The surface that this binder covered was a shallow stretch of strand and loop on a NADAR family protein from Pseudomonadota, where greasy side chains lay beside polar ones. The binder was an 88-residue minibinder. Every structure and every change in binding described here was a computer prediction, not an experimental observation.

The target sequence was: MNPEKFRKYYIDTSIVFWKTTEKWGELSNMASGFPLFINDYLIPSSEALYQACRFPDYPEIQKMVIGQSNAMYAKRVAQQNESYTRKDWYQYRILIMKWCLRLKLLQHWSVFSRILLATKDLPIVEFSKTDTFWGACPMGKDILIGENVLGRLLMEIRERIKSNSELAGFKTPNIPNFKLFNAPIQETILKNNKP

The starting binder was: FRRFSSRGVYRGFDSLRARYRRFRREFRGSPEAVEAADQVYDRAKDQVRSYARDSDGDSEVYSRYISRWIRLAFRAFNRLERRFRRSQ

In silico complex, binder last:
């Protein structure tokens, strides 16, 4: 982790999200109101999908992770199985998270696109007490500091919605051994026309 | 008195259960299709039961939350149906 990648965010001029029950909670990876469907499995949250991607060689661990209806418990199961995490996780985790967030948008377009566009052009920041990679942590009274990679991914997706390019080129990322439930990732695309 | 009712949520879930039973009957000869259908139905059912158990009283938030689960579960059955009809 390189502290030179840290960014400063002023709380009173940013869209800050933390708890799923508070304003902007839908931006959280922990939001359980945005289930996903992929590889024939209904997955309770983008957090559960993200954490399951740690374990391409262990479908039983993946099933335990997505079997937790609460995203916090899904993360806890993944932490309890940390030693089974793919060796190249830190090389690919940003690409995997971006894919999870794009799936969340594509499968919940009307709701999630509206929420993202409601943030207008303001910075989007994940509040964290301890995680400066995905989010940003308090520094003094009115500043958050961190890489805020999750917030930056959300802002990137927001800008692609504005430019009408988010659906273009959606595909499974080029990641070695990218599997769910003992099968390669089946590409899932939202159709523009209704069924 | 004009609020989302638990009756509306239960009607949506009853429709999902009927869709699940119809799918399971049609594809009963395919263990893979049955397993996929069971997974989809059980995940949606667990969420509906979790909300009913929590009894937070906010029927509007509850209804929106469960409706997204029910809608995605219906889409999931549409996709499973297309896949397993094509494979058989």
């Amino acid at each position: 982790m390189n502290p030179e990648k840290f960014r400063k965010y002023y709380i009173d001029t940013s869209i800050v999200f933390w708890k799923t029950t508070e304003k902007w909670g839908e931006l959280s990876n922990m939001a359980s109101g945005f289930p996903l469907f992929i590889n024939d499995y209904l997955i309770p949250s983008s957090e559960a999908l993200y954490q399951a991607c740690r374990f391409p060689d262990y479908p039983e661990i993946q099933k335990m992770v997505i079997g937790q209806s609460n995203a916090m418990y899904a993360k806890r199961v993944a932490q309890q199985n940390e030693s089974y995490t793919r060796k190249d996780w830190y090389q690919y985790r940003i690409l995997i998270m971006k894919w999870c967030l794009r799936l969340k948008l594509l499968q919940h377009w009307s709701v999630f696109s509206r929420i993202l566009l409601a943030t207008k052009d303001l910075p989007i920041v994940e509040f964290s007490k301890t995680d400066t990679f995905w989010g940003a942590c308090p520094m003094g009274k009115d500043i958050l500091i961190g890489e805020n990679v999750l917030g930056r991914l959300l802002m990137e997706i927001r800008e692609r919605i504005k430019s009408n390019s988010e659906l273009a080129g959606f595909k499974t990322p080029n990641i070695p051994n990218f599997k769910l439930f003992n099968a390669p990732i089946q590409e899932t695309i939202l159709k523009n026309n209704k069924p | 008195f004009r609020r989302f009712s638990s009756r509306g949520v239960y009607r949506g879930f009853d429709s999902l259960r009927a869709r699940y039973r119809r799918f399971r009957r049609e594809f009963r000869g395919s263990p893979e299709a049955v397993e996929a259908a069971d997974q989809v139905y059980d995940r949606a059912k667990d969420q509906v039961r979790s909300y009913a158990r929590d009894s937070d009283g906010d029927s509007e938030v509850y209804s929106r939350y469960i409706s997204r689960w029910i809608r995605l579960a219906f889409r999931a059955f549409n996709r499973l149906e297309r896949r397993f009809r094509r494979s058989q």

The binder's helices 2 and 3 faced the target. From helix 3, W69, L72, A76 and L80 lay along the target's P35, F37 and L42, while R83 formed a salt bridge with the target's D40. A script chose each swap and applied it to the current lead, initially this starting binder.

## Design 1: L80I

In the L80I variant, on helix 3, the predicted interaction with the target was greatly weakened. Leucine had rested against the target's F37 and D40, but isoleucine yielded no reliable bound structure. Both are greasy and equal in size, so shape may have mattered: isoleucine branches closer to the backbone.

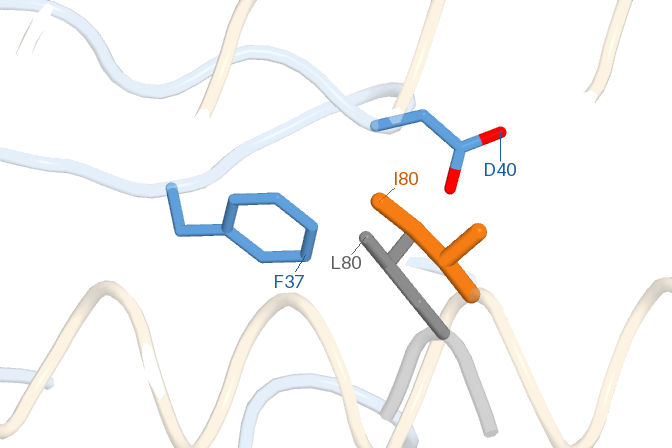
L80I beside target F37 and D40, with the old side chain gray, the new one orange and target residues blue, as in all close-ups. These views use one predicted model apiece and draw its polar contacts as dashes; some don't hold up in repeat predictions, and the text doesn't count them.

## Design 2: W69Y

Against the current lead, W69Y on helix 3 sharply lowered predicted affinity. Tryptophan had covered the target's P35, L42 and P44 and hydrogen-bonded to the backbone of S32. The tyrosine variant could not be placed with confidence. Perhaps its hydroxyl was unwelcome on that mostly nonpolar patch.

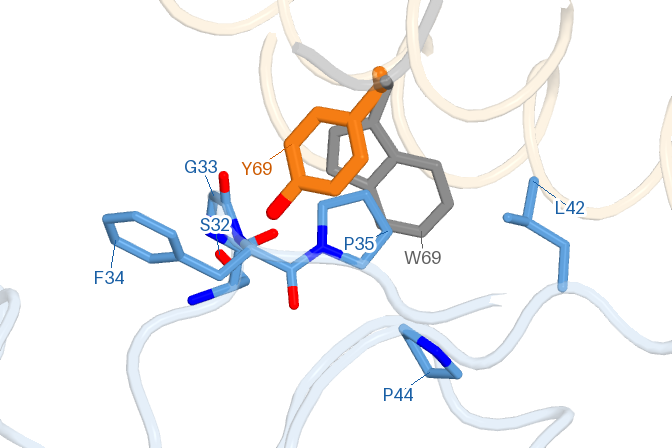
W69Y, laid onto the earlier pose, with target S32, P35, L42 and P44.

## Design 3: A36K

Compared with the current lead, the binder carrying A36K on helix 2 showed a large gain in predicted affinity. Alanine had only grazed the target's D40. Lysine lay along D40 and Y41 and hydrogen-bonded to Y41, while the binder's R68 picked up the target's V111. The added reach probably helped, as might a positive charge near an aspartate. This became the current lead.

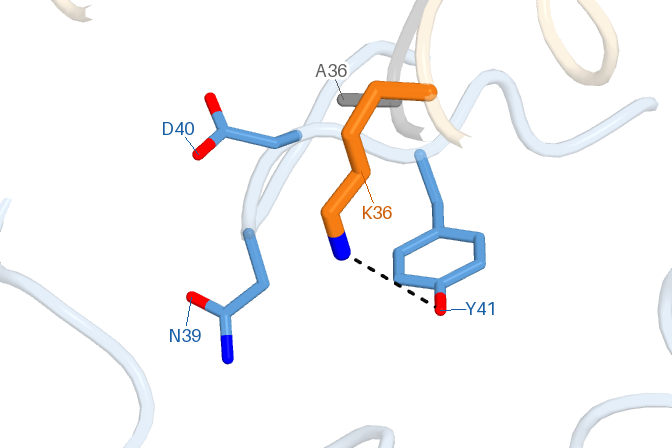
A36K with target N39, D40 and Y41.

## Design 4: A76E

With A76E on helix 3, the modelled interaction became far weaker. Alanine's methyl group had sat against the target's F37, and glutamate left no dependable pose. The likely explanation was that a larger side chain did not fit, with charge perhaps adding to the cost.

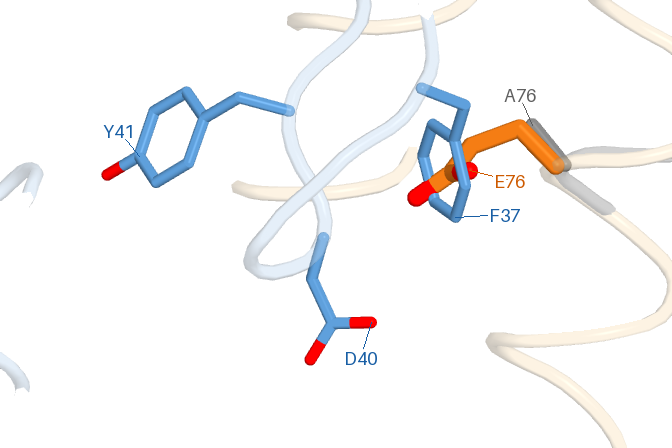
A76E, laid onto the earlier pose, with target F37, D40 and Y41.

## Design 5: R79H

Taking the current lead as the baseline, R79H on helix 3 raised predicted affinity. Arginine had leaned on the target's F37. Histidine kept that contact and added a hydrogen bond to D40, suggesting that a compact polar ring could serve both neighbors at once. The swap joined K36 in the current lead.

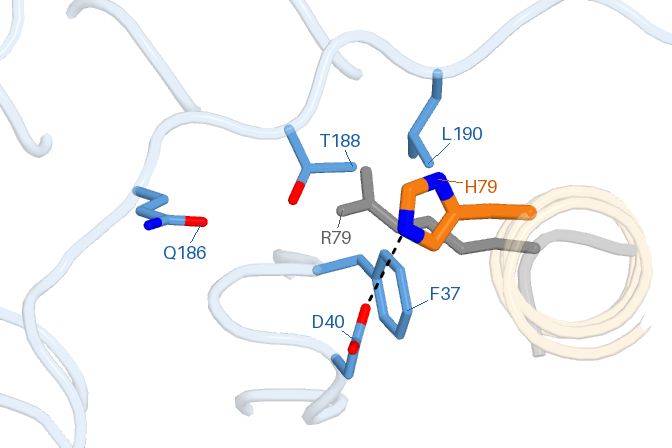
R79H with target F37, D40, Q186, T188 and L190.

## Design 6: D46K

Relative to the current lead, the D46K binder showed essentially no change in computed affinity. This helix 2 aspartate had no lasting partner on the target. Lysine hydrogen-bonded to the target's G67 backbone and touched S69, and the binder's R43 and Y51 also gained contacts. These additions brought no clear benefit, and D46 stayed.

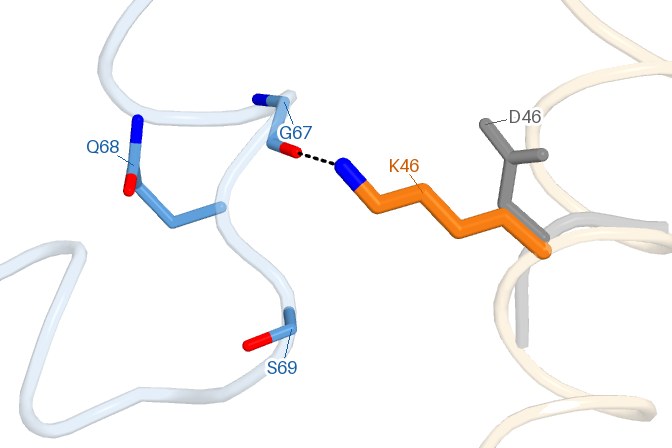
D46K with target G67, Q68 and S69.

## Design 7: Q47E

In the Q47E variant, on helix 2, the predicted interaction was roughly preserved. Glutamine had hydrogen-bonded to the backbone of the target's S69, and glutamate bonded to its side chain instead. The binder's R43 gained contact with P44, but K36 stopped resting on Y41 and Q39 lost its hold on L42. Gains and losses may have cancelled, and Q47 was retained.

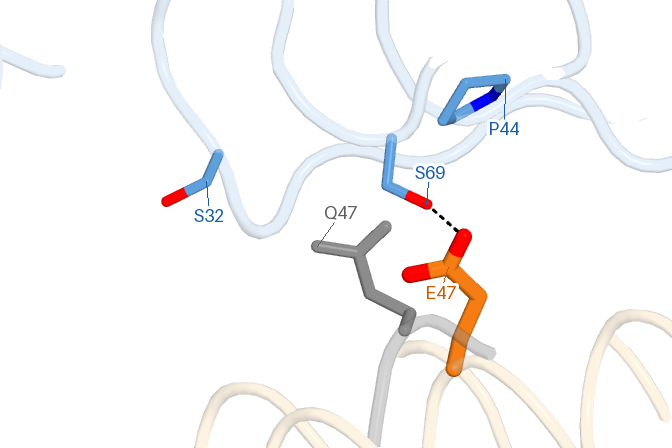
Q47E with target S32, P44 and S69.

## Design 8: K36R

Set against the current lead, K36R on helix 2 kept expected affinity near baseline. Arginine reproduced lysine's contacts with the target's D40 and Y41, including the hydrogen bond. Either long, basic side chain apparently suited the site, and lysine remained.

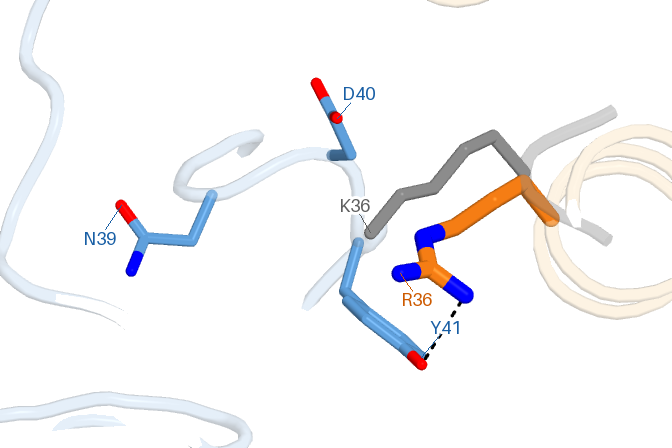
K36R with target N39, D40 and Y41.

## Design 9: W69E

The binder carrying W69E showed a large loss of predicted affinity compared with the current lead. No convincing complex emerged once this helix 3 tryptophan was gone. Glutamate would have brought a charge to the target's P35, L42 and P44, which offer nothing to make up for the water it must shed.

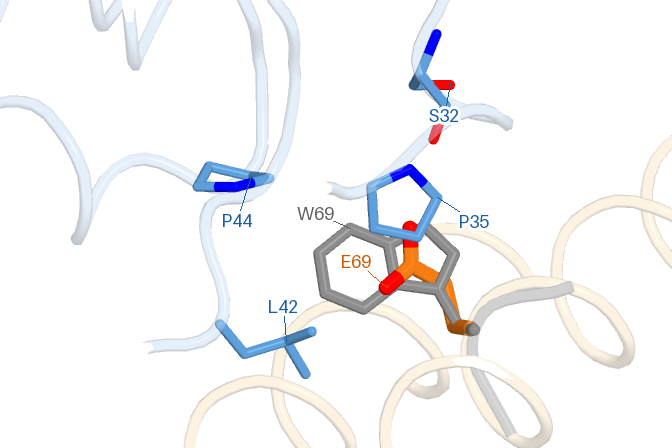
W69E, laid onto the earlier pose, with target S32, P35, L42 and P44.

## Design 10: L80D

In the L80D variant, the computed interaction was much weaker. Leucine's helix 3 contacts with the target's F37 and D40 gave way to an uncertain pose. Aspartate would offer F37 little greasy surface and might repel D40. Since isoleucine had also fared badly, the site seemed to need leucine's shape as well as its nonpolar character.

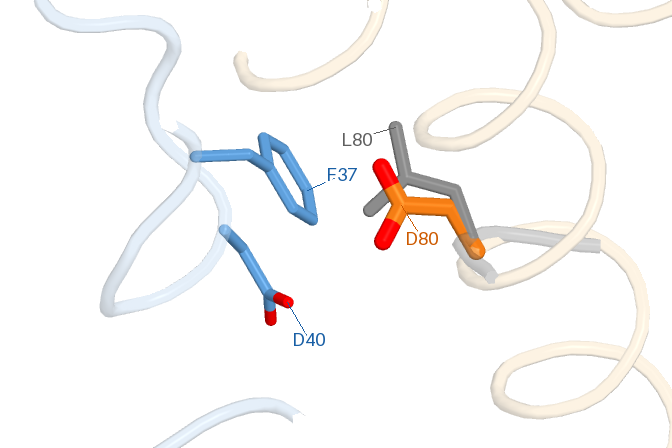
L80D, laid onto the earlier pose, with target F37 and D40.

## Design 11: H79F

From the current lead's baseline, H79F on helix 3 lowered predicted affinity steeply. Histidine had engaged the target's F37 and D40, whereas phenylalanine held no consistent contact. The binder's L72 also lost F37, K36 no longer lay against Y41, and Q47 lost its bond to S69. Unlike histidine and arginine, phenylalanine has no polar group, which may have made it a poor neighbor for D40.

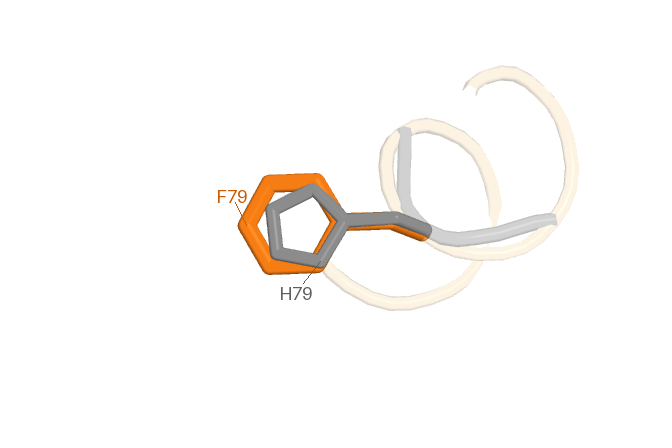
H79F, with the earlier binder laid onto the variant's pose.

## Design 12: A76M

Beside the current lead, the A76M binder showed a heavy loss of modelled affinity. Alanine had fitted between helix 3 and the target's F37, but methionine gave no trustworthy arrangement. With both a greasy and a charged replacement faring badly, lack of room was the simplest inference.

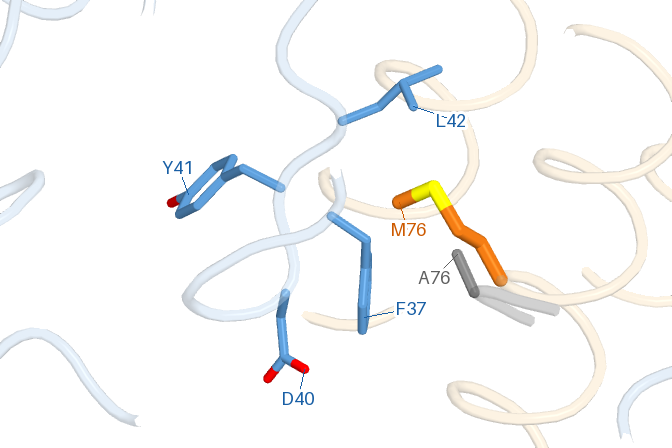
A76M with target F37, D40, Y41 and L42.

## Design 13: W69Q

With W69Q, the predicted interaction was severely weakened. Glutamine could in principle have replaced the hydrogen bond from helix 3 to the target's S32, yet the variant found no credible pose. Even an uncharged polar tip seemed a poor substitute for tryptophan over P35, L42 and P44.

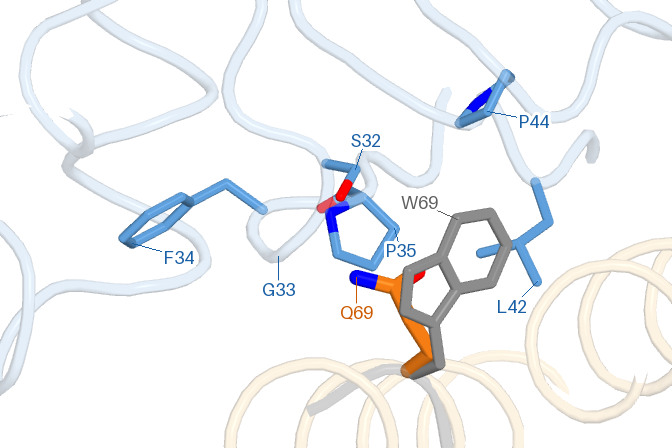
W69Q, laid onto the earlier pose, with target S32, P35, L42 and P44.

## Design 14: W69M

With the current lead as the reference, W69M on helix 3 raised computed affinity. Methionine kept only the contact with the target's P35, giving up L42, P44 and the bond to S32. Meanwhile, on helix 2, R43 gained a hydrogen bond to the target's S69, and Q47 settled against P44 and moved its bond from the backbone of S69 to the side chain.

A slimmer residue may have let helix 2 seat better, while remaining nonpolar where tyrosine, glutamate and glutamine brought polar tips. M69 entered the current lead.

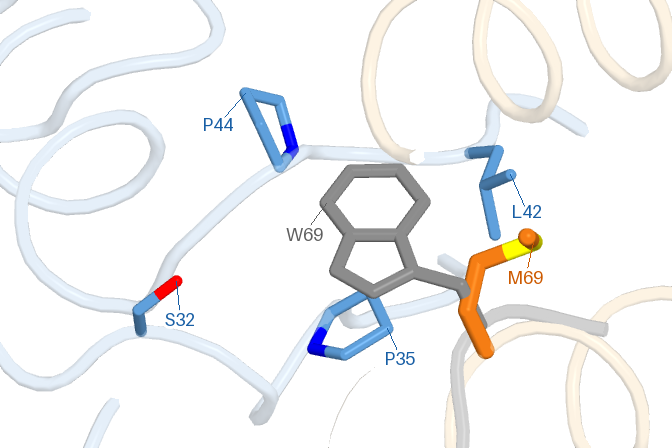
W69M with target S32, P35, L42 and P44.

## Design 15: R83K

In comparison to the current lead, the binder with R83K on helix 3 showed about the same predicted affinity. Lysine, like arginine, lay against the target's D40 and formed a salt bridge, and the binder's Y51 gained contact with S32. Either positive group seemed sufficient, and R83 stayed.

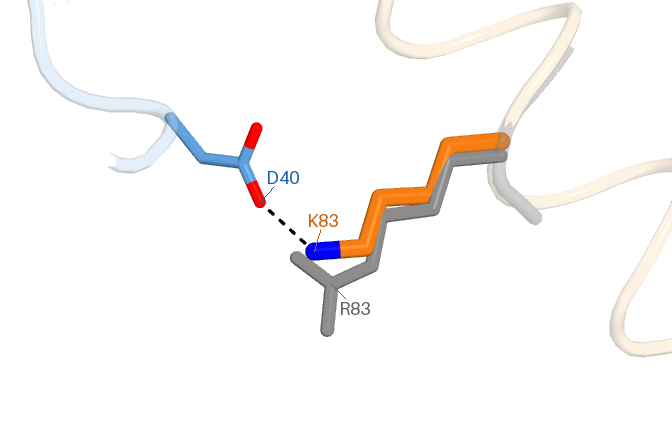
R83K with target D40.

## Design 16: K36R

When K36R was tried again, now alongside M69, the modelled interaction was largely preserved. From helix 2, arginine again matched lysine's contacts with the target's D40 and Y41, while the binder's Y51 touched S32. The swap was not carried forward.

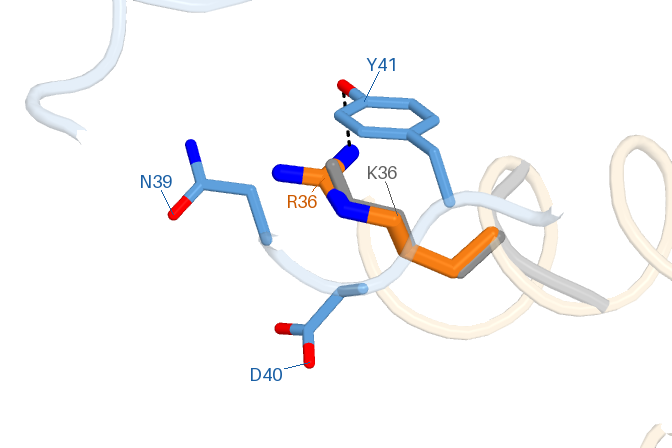
K36R with target N39, D40 and Y41.

## What the target wanted

The best binder overall was design 14, combining A36K, R79H and W69M. Its interface was confidently modelled, and it was predicted to bind far better than the start.

Its sequence was: FRRFSSRGVYRGFDSLRARYRRFRREFRGSPEAVEKADQVYDRAKDQVRSYARDSDGDSEVYSRYISRMIRLAFRAFNHLERRFRRSQ

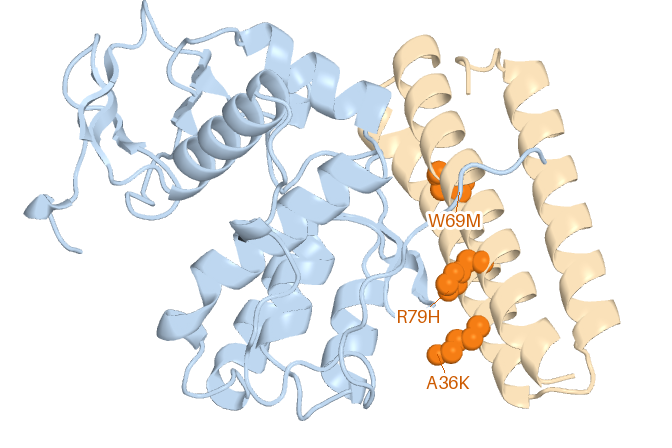
The final complex, with the target pale blue, the binder pale orange and side chains that differ from the start as orange spheres.

The predictions favored a closely fitted nonpolar stripe along the binder's helix 3: methionine at 69 against the target's P35, and a small alanine at 76 and leucine at 80 against F37. The binder's L72, never varied, spanned P35, L36, F37 and L42.

Around the target's D40 and Y41, they favored polar partners: lysine or arginine at binder positions 36 and 83, and histidine at 79. Binder positions 46 and 47 were more forgiving, each accepting a change of charge without a clear predicted benefit.

The choices to avoid, by these predictions, were tyrosine, glutamate or glutamine at 69, larger side chains at 76, phenylalanine at 79, and isoleucine or aspartate at 80.